# Mutating a minibinder against a RelE/ParE family toxin

The target is a type II toxin-antitoxin system RelE/ParE family toxin from Capnocytophaga canimorsus.

Target sequence: MSRLVVWTRIAENELYNSLDYWMKHNKSSVYSNKVFSSVQANLKLLIKNPYLGSPFRYAGVRRFTIMKRFSLYYYFDDDYLYIVHFWDNSRDLENF

Starting binder: MLRLYKLKLKSGVEVKAIETVDKDGNKIVMLIPSSELSKEDVKELVELAKKNDLDVIAPNARVKDEGRGKLMIVKEDGEYKVEFRPLNQ

The predicted pose of the binder on its target:
């Protein structure tokens, strides 16, 4: 079963801002490209098996950690995987 | 190589762009529009795709008279096709 990935506006902007931060911080696209590639690769896993993430607070919301640093927060149905947050845990910001 | 940039469409709509290259060498851009896209905005994005030889994906776009959904502008058989897949279908 193959689901379509849907990003919320908030999650899309969080991803962009994270990539932009690391690109500016490192003065290089290398790390941000690795992050983006890892996000895409793990989304391919999640659309096949969305239970790979851990339950998070509310029923249906799950968390999947990438590169031991970033978290995808999502829920799903039979047709879609909905990315509701992308969070950079290393910046010591409060989760939603 | 990953590229991040911002576009300002003729309408004034700002679009954040995450451009990358897939394993086959094809350029793909993920677009994050700041507001609703008009028909003219979509036509402008088609021209941008053609000019830069890009596949374009906006995973969560709002398109006037179409609602919210996934907008794709992809090259098939030498021609760019526009596909819109509504989210609440």
């Amino acid at each position: 079963m193959s689901r379509l990935v849907v990003w919320t506006r908030i999650a899309e902007n969080e991803l962009y801002n994270s990539l932009d931060y690391w690109m500016k911080h490192n003065k290089s696209s290398v790390y941000s490209n690795k992050v983006f590639s890892s996000v895409q690769a793990n989304l391919k896993l999640l659309i096949k098996n969305p239970y790979l993430g851990s339950p998070f607070r509310y029923a249906g919301v799950r968390r999947f950690t990438i590169m031991k640093r970033f978290s995808l927060y999502y829920y799903f149905d039979d047709d879609y995987l909905y990315i509701v947050h992308f969070w950079d845990n290393s910046r010591d910001l409060e989760n939603f | 190589m990953l590229r991040l940039y911002k576009l300002k469409l003729k309408s004034g709509v700002e679009v954040k762009a995450i451009e990358t290259v897939d394993k086959d060498g094809n350029k793909i851009v993920m677009l994050i529009p700041s507001s609703e896209l008009s028909k003219e905005d979509v036509k402008e994005l088609v021209e941008l795709a053609k000019k830069n030889d890009l596949d374009v994906i906006a995973p969560n776009a709002r398109v006037k008279d179409e609602g919210r959904g996934k907008l794709m502008i992809v090259k098939e058989d030498g021609e760019y096709k526009v596909e819109f897949r509504p989210l609440n279908q």

All structures and effects on binding described here are computed predictions, not measurements.

## Trial 1: Leu4Gln and Arg85Asn

Q: What do Leu4Gln and Arg85Asn, in the binder's first and last strands, do?

A: The calculation strongly disfavors them and cannot place the variant reliably. Binder Leu4 originally rests against target Tyr16, Leu19, Asp20 and Met23, and binder Arg85 against target Leu4. Polar glutamine probably suits that largely hydrophobic helical patch poorly, though either mutation could be responsible.

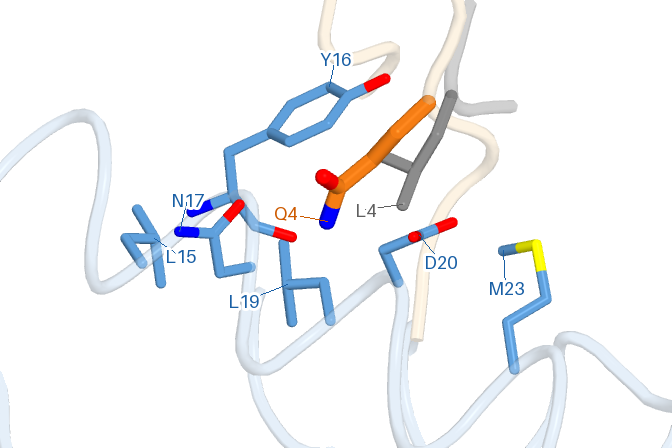
Leu4Gln, overlaid on the earlier pose near target Tyr16, Leu19 and Met23, with the old side chain gray, the new one orange and target residues blue. Dashes in these pictures mark polar contacts in a single prediction; the description keeps to bonds found in a majority of the models.

## Trial 2: Leu4Ile

Q: Can isoleucine stand in for leucine, as Leu4Ile?

A: It ranks worse, and its placement is uncertain. Isoleucine is similarly hydrophobic but branches nearer the backbone, so shape seems to matter against target Tyr16, Leu19 and Met23.

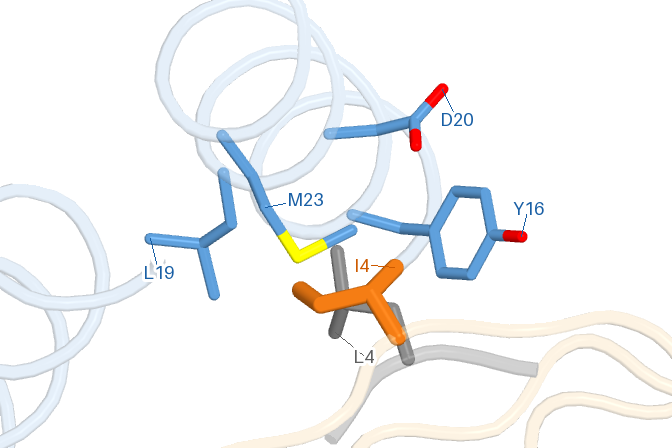
Leu4Ile beside target Tyr16, Leu19, Asp20 and Met23.

## Trial 3: Lys16Trp and Ile32His

Q: How do Lys16Trp and Ile32His, on the binder's second and third strands, fare?

A: They rank far worse, with no dependable binding arrangement. Binder Lys16 hydrogen-bonds to target Asn13, binder Ile32 touches target Glu12, and both lean on target Tyr16. Two new rings may crowd that tyrosine.

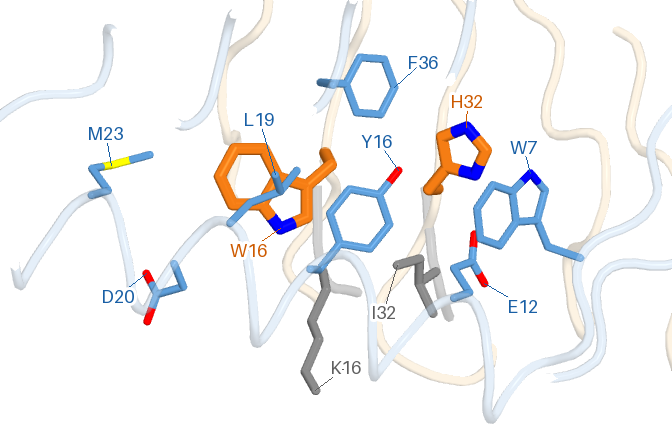
Lys16Trp and Ile32His near target Trp7, Glu12 and Tyr16.

## Trial 4: Leu4Pro

Q: What follows from Leu4Pro in the binder's first strand?

A: It is heavily disfavored, and its position on the target is unresolved. Proline lacks leucine's reach toward target Leu19 and Met23, and without a backbone NH it may also disturb the strand.

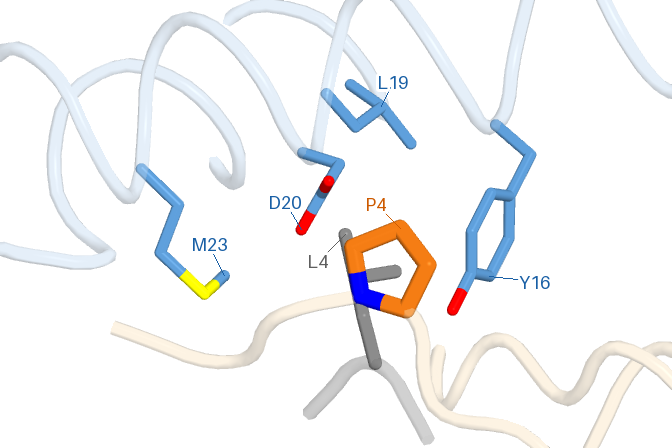
Leu4Pro, overlaid on the earlier pose near target Tyr16, Leu19 and Met23.

## Trial 5: Lys70Pro

Q: What follows from Lys70Pro in the binder's fifth strand?

A: The calculation favors it, and it becomes the working design. The lysine has no lasting contact, whereas proline's nonpolar ring meets target Val6. Binder Thr20 also gains a hydrogen bond to target Asn33, and binder Leu87 reaches target Tyr80, suggesting a wider adjustment of the fit.

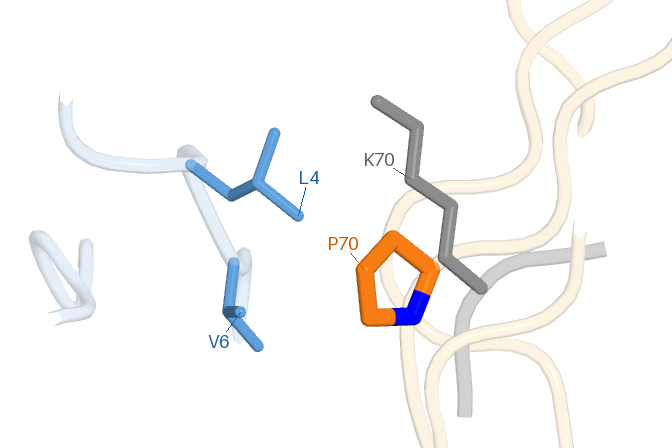
Lys70Pro beside target Leu4 and Val6.

## Trial 6: Leu4Met and Lys16Trp

Q: How does the binder respond to Leu4Met with Lys16Trp?

A: It ranks far worse and cannot be docked with confidence. Methionine trades leucine's branched shape for a flexible chain, while tryptophan probably cannot reproduce lysine's hydrogen bond to target Asn13. Neither is tested alone.

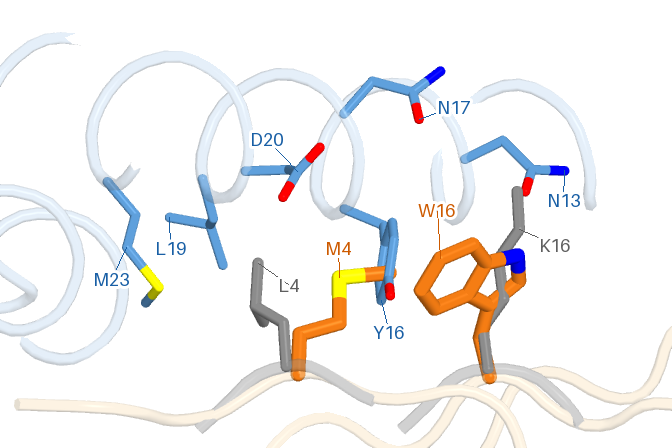
Leu4Met and Lys16Trp, overlaid on the earlier pose near target Asn13, Tyr16 and Met23.

## Trial 7: Ile18Trp

Q: What does Ile18Trp do in the binder's second strand?

A: The calculation strongly disfavors it, and no trustworthy pose emerges. Binder Ile18 nestles among target Leu15, Tyr16, Leu19 and Phe36, a hydrophobic site probably too tight for tryptophan.

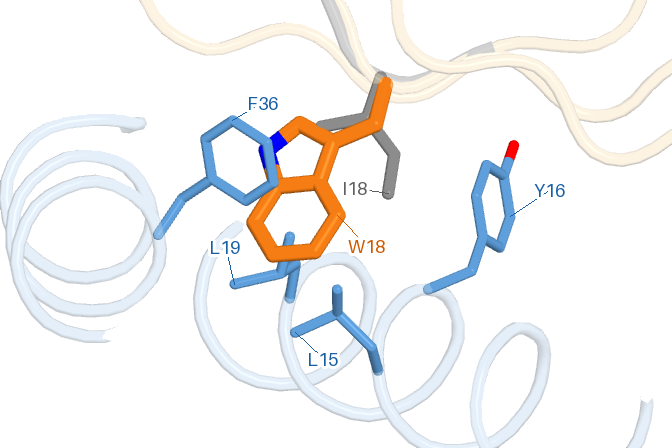
Ile18Trp, overlaid on the earlier pose near target Leu15, Tyr16, Leu19 and Phe36.

## Trial 8: Lys16Arg and Pro59Gly

Q: Where do Lys16Arg and Pro59Gly, on the binder's second and fourth strands, leave the design?

A: It ranks better, and both are carried forward. Arginine keeps lysine's contacts with target Asn13 and Tyr16, while glycine gives up proline's contact with target Trp7. Binder Pro70 gains target Leu4, but binder Met30 and Asn60 lose contacts with target Glu12. These exchanges do not clearly explain the improvement.

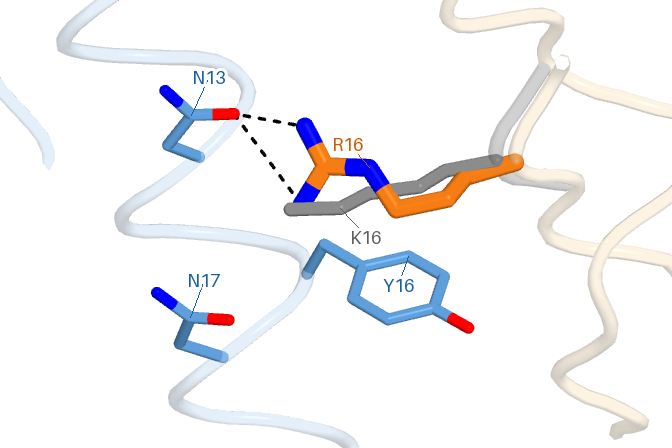
Lys16Arg beside target Asn13, Tyr16 and Asn17.

## Trial 9: Lys23Pro and Asp77Asn

Q: What comes of two binder loop mutations, Lys23Pro and Asp77Asn?

A: The ranking is essentially unchanged, and neither is kept. Neither position holds a steady contact with the target before or after.

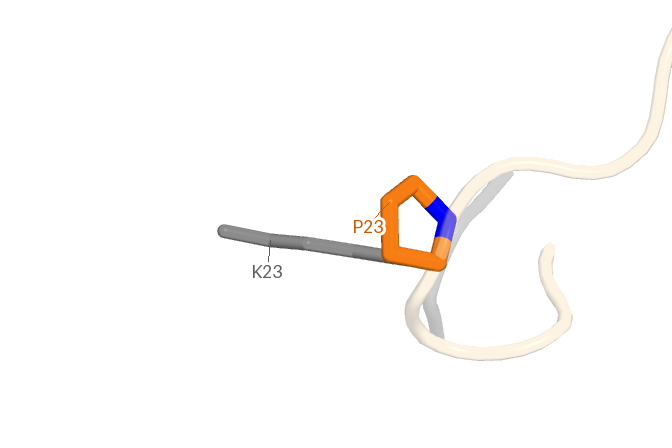
Lys23Pro, with no target residue close enough to draw.

## Trial 10: Ile28Thr

Q: How does Ile28Thr, in the binder's third strand, fare?

A: It is favored and joins the working design. Threonine keeps the branching and adds a hydroxyl, but neither residue consistently touches the target here, so the contacts offer no explanation.

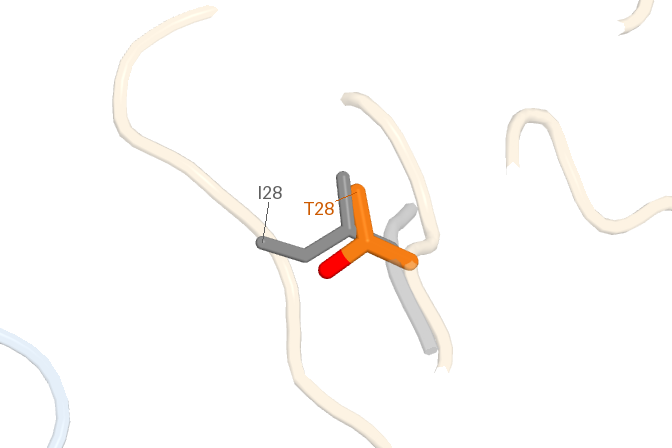
Ile28Thr, with no target residue close enough to draw.

## Trial 11: Gly59Pro

Q: What happens when Gly59Pro restores the binder's original residue?

A: The design ranks worse, so glycine stays. Binder Pro59 and Asn60 both regain packing against target Trp7, showing that added contact need not improve a prediction. Glycine's flexibility may let this strand settle better, and it probably contributed in trial 8.

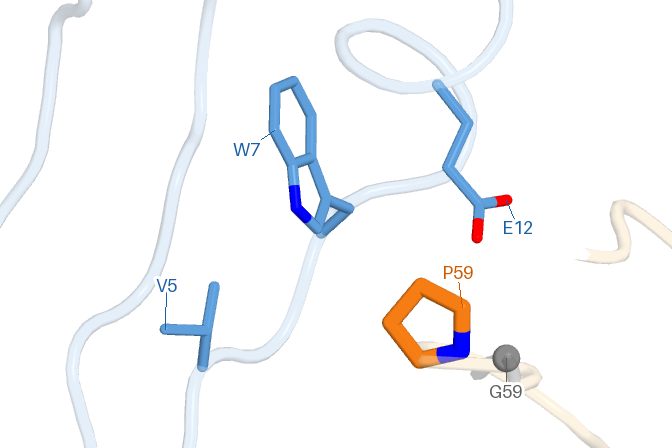
Gly59Pro beside target Val5, Trp7 and Glu12.

## Trial 12: Arg16Asp and Asn60Met

Q: What is the effect of Arg16Asp with Asn60Met?

A: The pair is strongly disfavored. Aspartate still touches target Tyr16 but loses the hydrogen bond to target Asn13. Methionine lies against target Val6, Trp7 and Glu12 but gives up asparagine's hydrogen bond to the Trp7 backbone, which binder Arg68 now engages. Binder Leu2 also loses target Ser32, and binder Pro70 loses target Val6. The forfeited hydrogen bonds are plausible causes, though their shares are unknown.

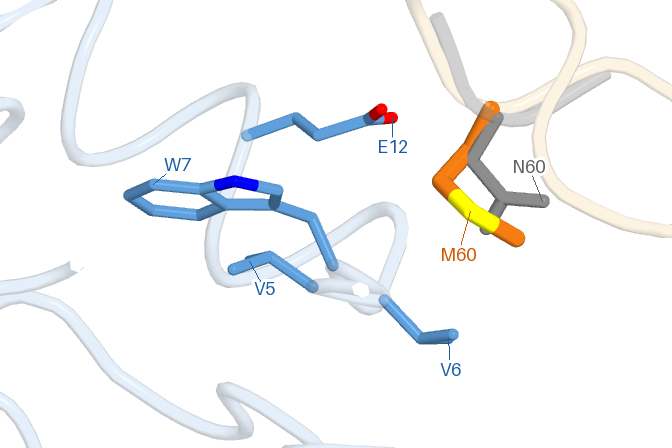
Asn60Met beside target Val6, Trp7 and Glu12.

## Trial 13: Thr20Asn and Lys23Pro

Q: How does Thr20Asn, in the binder's second strand, combine with Lys23Pro?

A: The pair ranks better, and both enter the working design. Asparagine keeps threonine's contacts with target Asn33 and Phe36, and its amide adds a hydrogen bond to target Gln40. Proline, unlike the lysine, rests on target Ser37, Gln40 and Ala41, while binder Asp24 gains a salt bridge to target Lys44. Pro23 made no steady contact in trial 9, so its role may depend on Asn20 or Thr28.

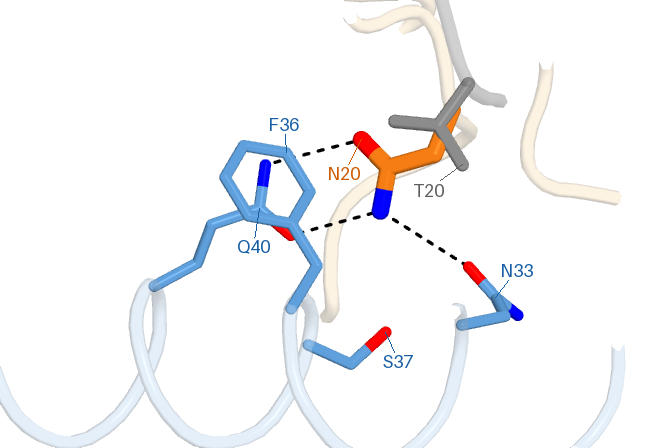
Thr20Asn beside target Asn33, Phe36, Ser37 and Gln40.

## Trial 14: Ile32Gln and Arg85Glu

Q: What do Ile32Gln and Arg85Glu do together?

A: The calculation disfavors them. Glutamine adds a hydrogen bond to the backbone of target Glu12 but loses isoleucine's contact with target Tyr16. Glutamate only grazes target Tyr80, whereas arginine lay against both it and target Leu4. The lost packing may outweigh the new bond.

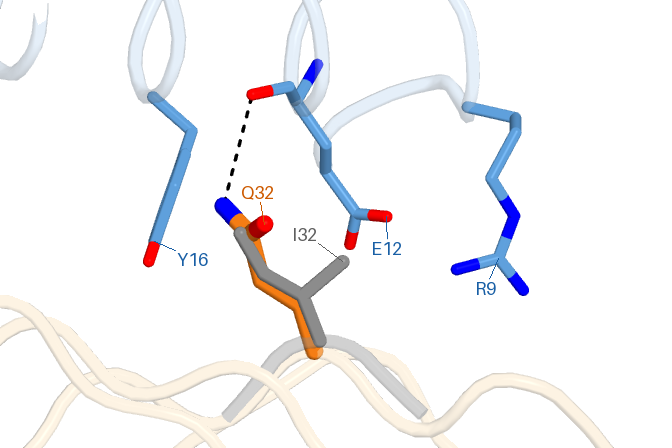
Ile32Gln beside target Arg9, Glu12 and Tyr16.

## Trial 15: Leu2Phe and Asp24Asn

Q: How do the binder loop mutations Leu2Phe and Asp24Asn fare?

A: They rank about level with the working design and are not adopted. Phenylalanine keeps leucine's contacts with target Ser32, Asn33 and Phe36 and extends to target Leu19, Met23 and Ser29. Neutral asparagine loses the salt bridge to target Lys44. The effects may cancel, or both may be small.

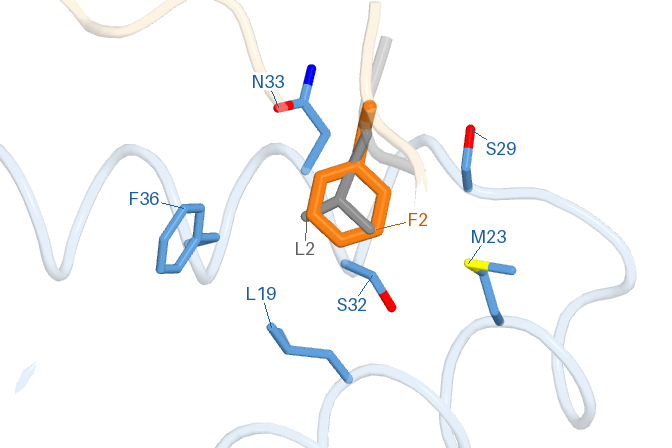
Leu2Phe among target Leu19, Met23, Ser29, Ser32, Asn33 and Phe36.

## Trial 16: Ile18Thr

Q: What does Ile18Thr do to the ranking?

A: It ranks worse. Threonine retains target Phe36 but loses target Leu15, Tyr16 and Leu19, although binder Met30 regains target Glu12. A small polar side chain probably suits this hydrophobic site poorly.

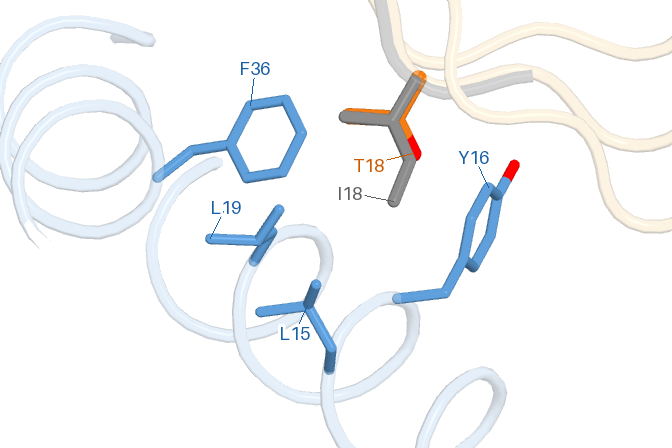
Ile18Thr among target Leu15, Tyr16, Leu19 and Phe36.

## Trial 17: Leu4Phe and Leu87Phe

Q: What comes of Leu4Phe with Leu87Phe, near the binder's two ends?

A: The calculation heavily disfavors the pair. Binder Phe4 touches the same target residues as leucine, and binder Phe87 adds target Val6 and Tyr82 to the existing Tyr80 contact. The contacts do not explain the drop, though poor fit at position 4 would agree with trials 2 and 4.

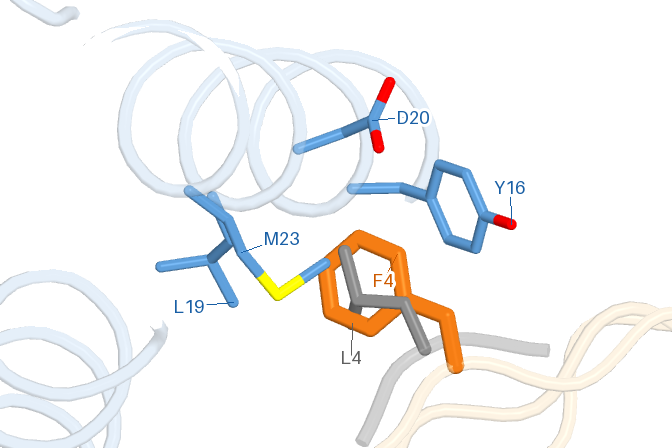
Leu4Phe beside target Tyr16, Leu19, Asp20 and Met23.

## Trial 18: Ile18Val

Q: What does Ile18Val do to the ranking?

A: It makes little difference, and isoleucine stays. Valine keeps target Tyr16 and Phe36 but loses target Leu15 and Leu19, and binder Pro33 loses its backbone hydrogen bond to target Arg9. Since valine is close to threonine in size, polarity probably explains much of the penalty in trial 16.

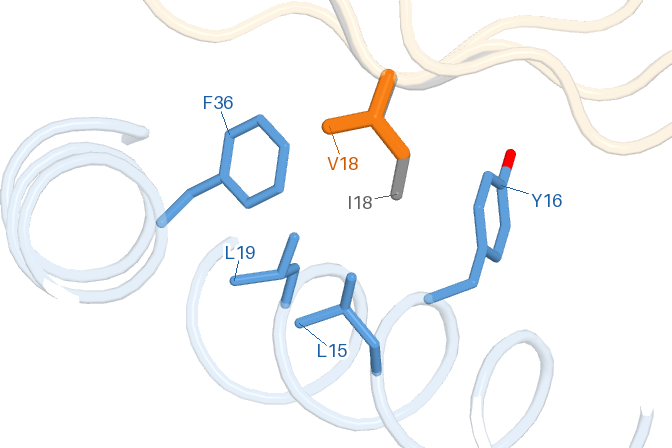
Ile18Val among target Leu15, Tyr16, Leu19 and Phe36.

## The resulting design

The best design is the one from trial 13, carrying Lys16Arg, Thr20Asn, Lys23Pro, Ile28Thr, Pro59Gly and Lys70Pro. It ranks far better than the start, and its interface is predicted with confidence.

Final binder: MLRLYKLKLKSGVEVRAIENVDPDGNKTVMLIPSSELSKEDVKELVELAKKNDLDVIAGNARVKDEGRGPLMIVKEDGEYKVEFRPLNQ

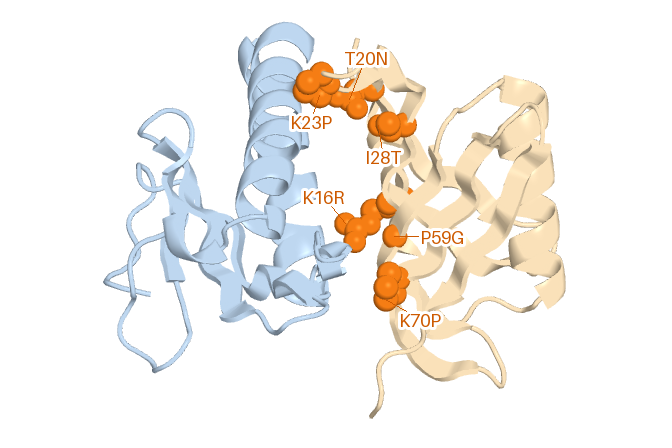
The whole final complex, with the target pale blue, the binder pale orange and side chains that differ from the start as orange spheres.

## What this target wants from a binder

The predictions favor well-fitted aliphatic side chains against target Leu15, Tyr16, Leu19, Met23 and Phe36. Binder position 4 does best with leucine, and even isoleucine ranks worse. Position 18 takes isoleucine or valine, but neither bulky tryptophan nor polar threonine. Binder Leu2, Met30 and Ile32 extend this packing.

Around that center, the favored design places polar partners: binder Arg16 for target Asn13, Asn20 for target Asn33 and Gln40, and Asp24 for target Lys44. Binder Thr28 also hydrogen-bonds to target Gln40 in the final model, with binder Pro23 resting on the same helix.

Along the target's strands, the predictions favor flexible glycine at binder position 59 and compact proline at 70, the latter against target Leu4, Val6 and Tyr80. Binder Asn60 bonds to the backbone of target Trp7, and binder Arg85 and Leu87 cover target Tyr80.

Tryptophan or aspartate at binder position 16, and replacements at 32, 60, 85 and 87, appear only in disfavored pairs, so the case for avoiding them is less certain. Extra contact alone is a poor guide, and the predictions more consistently reward preserving the shape and nonpolar character of the central patch.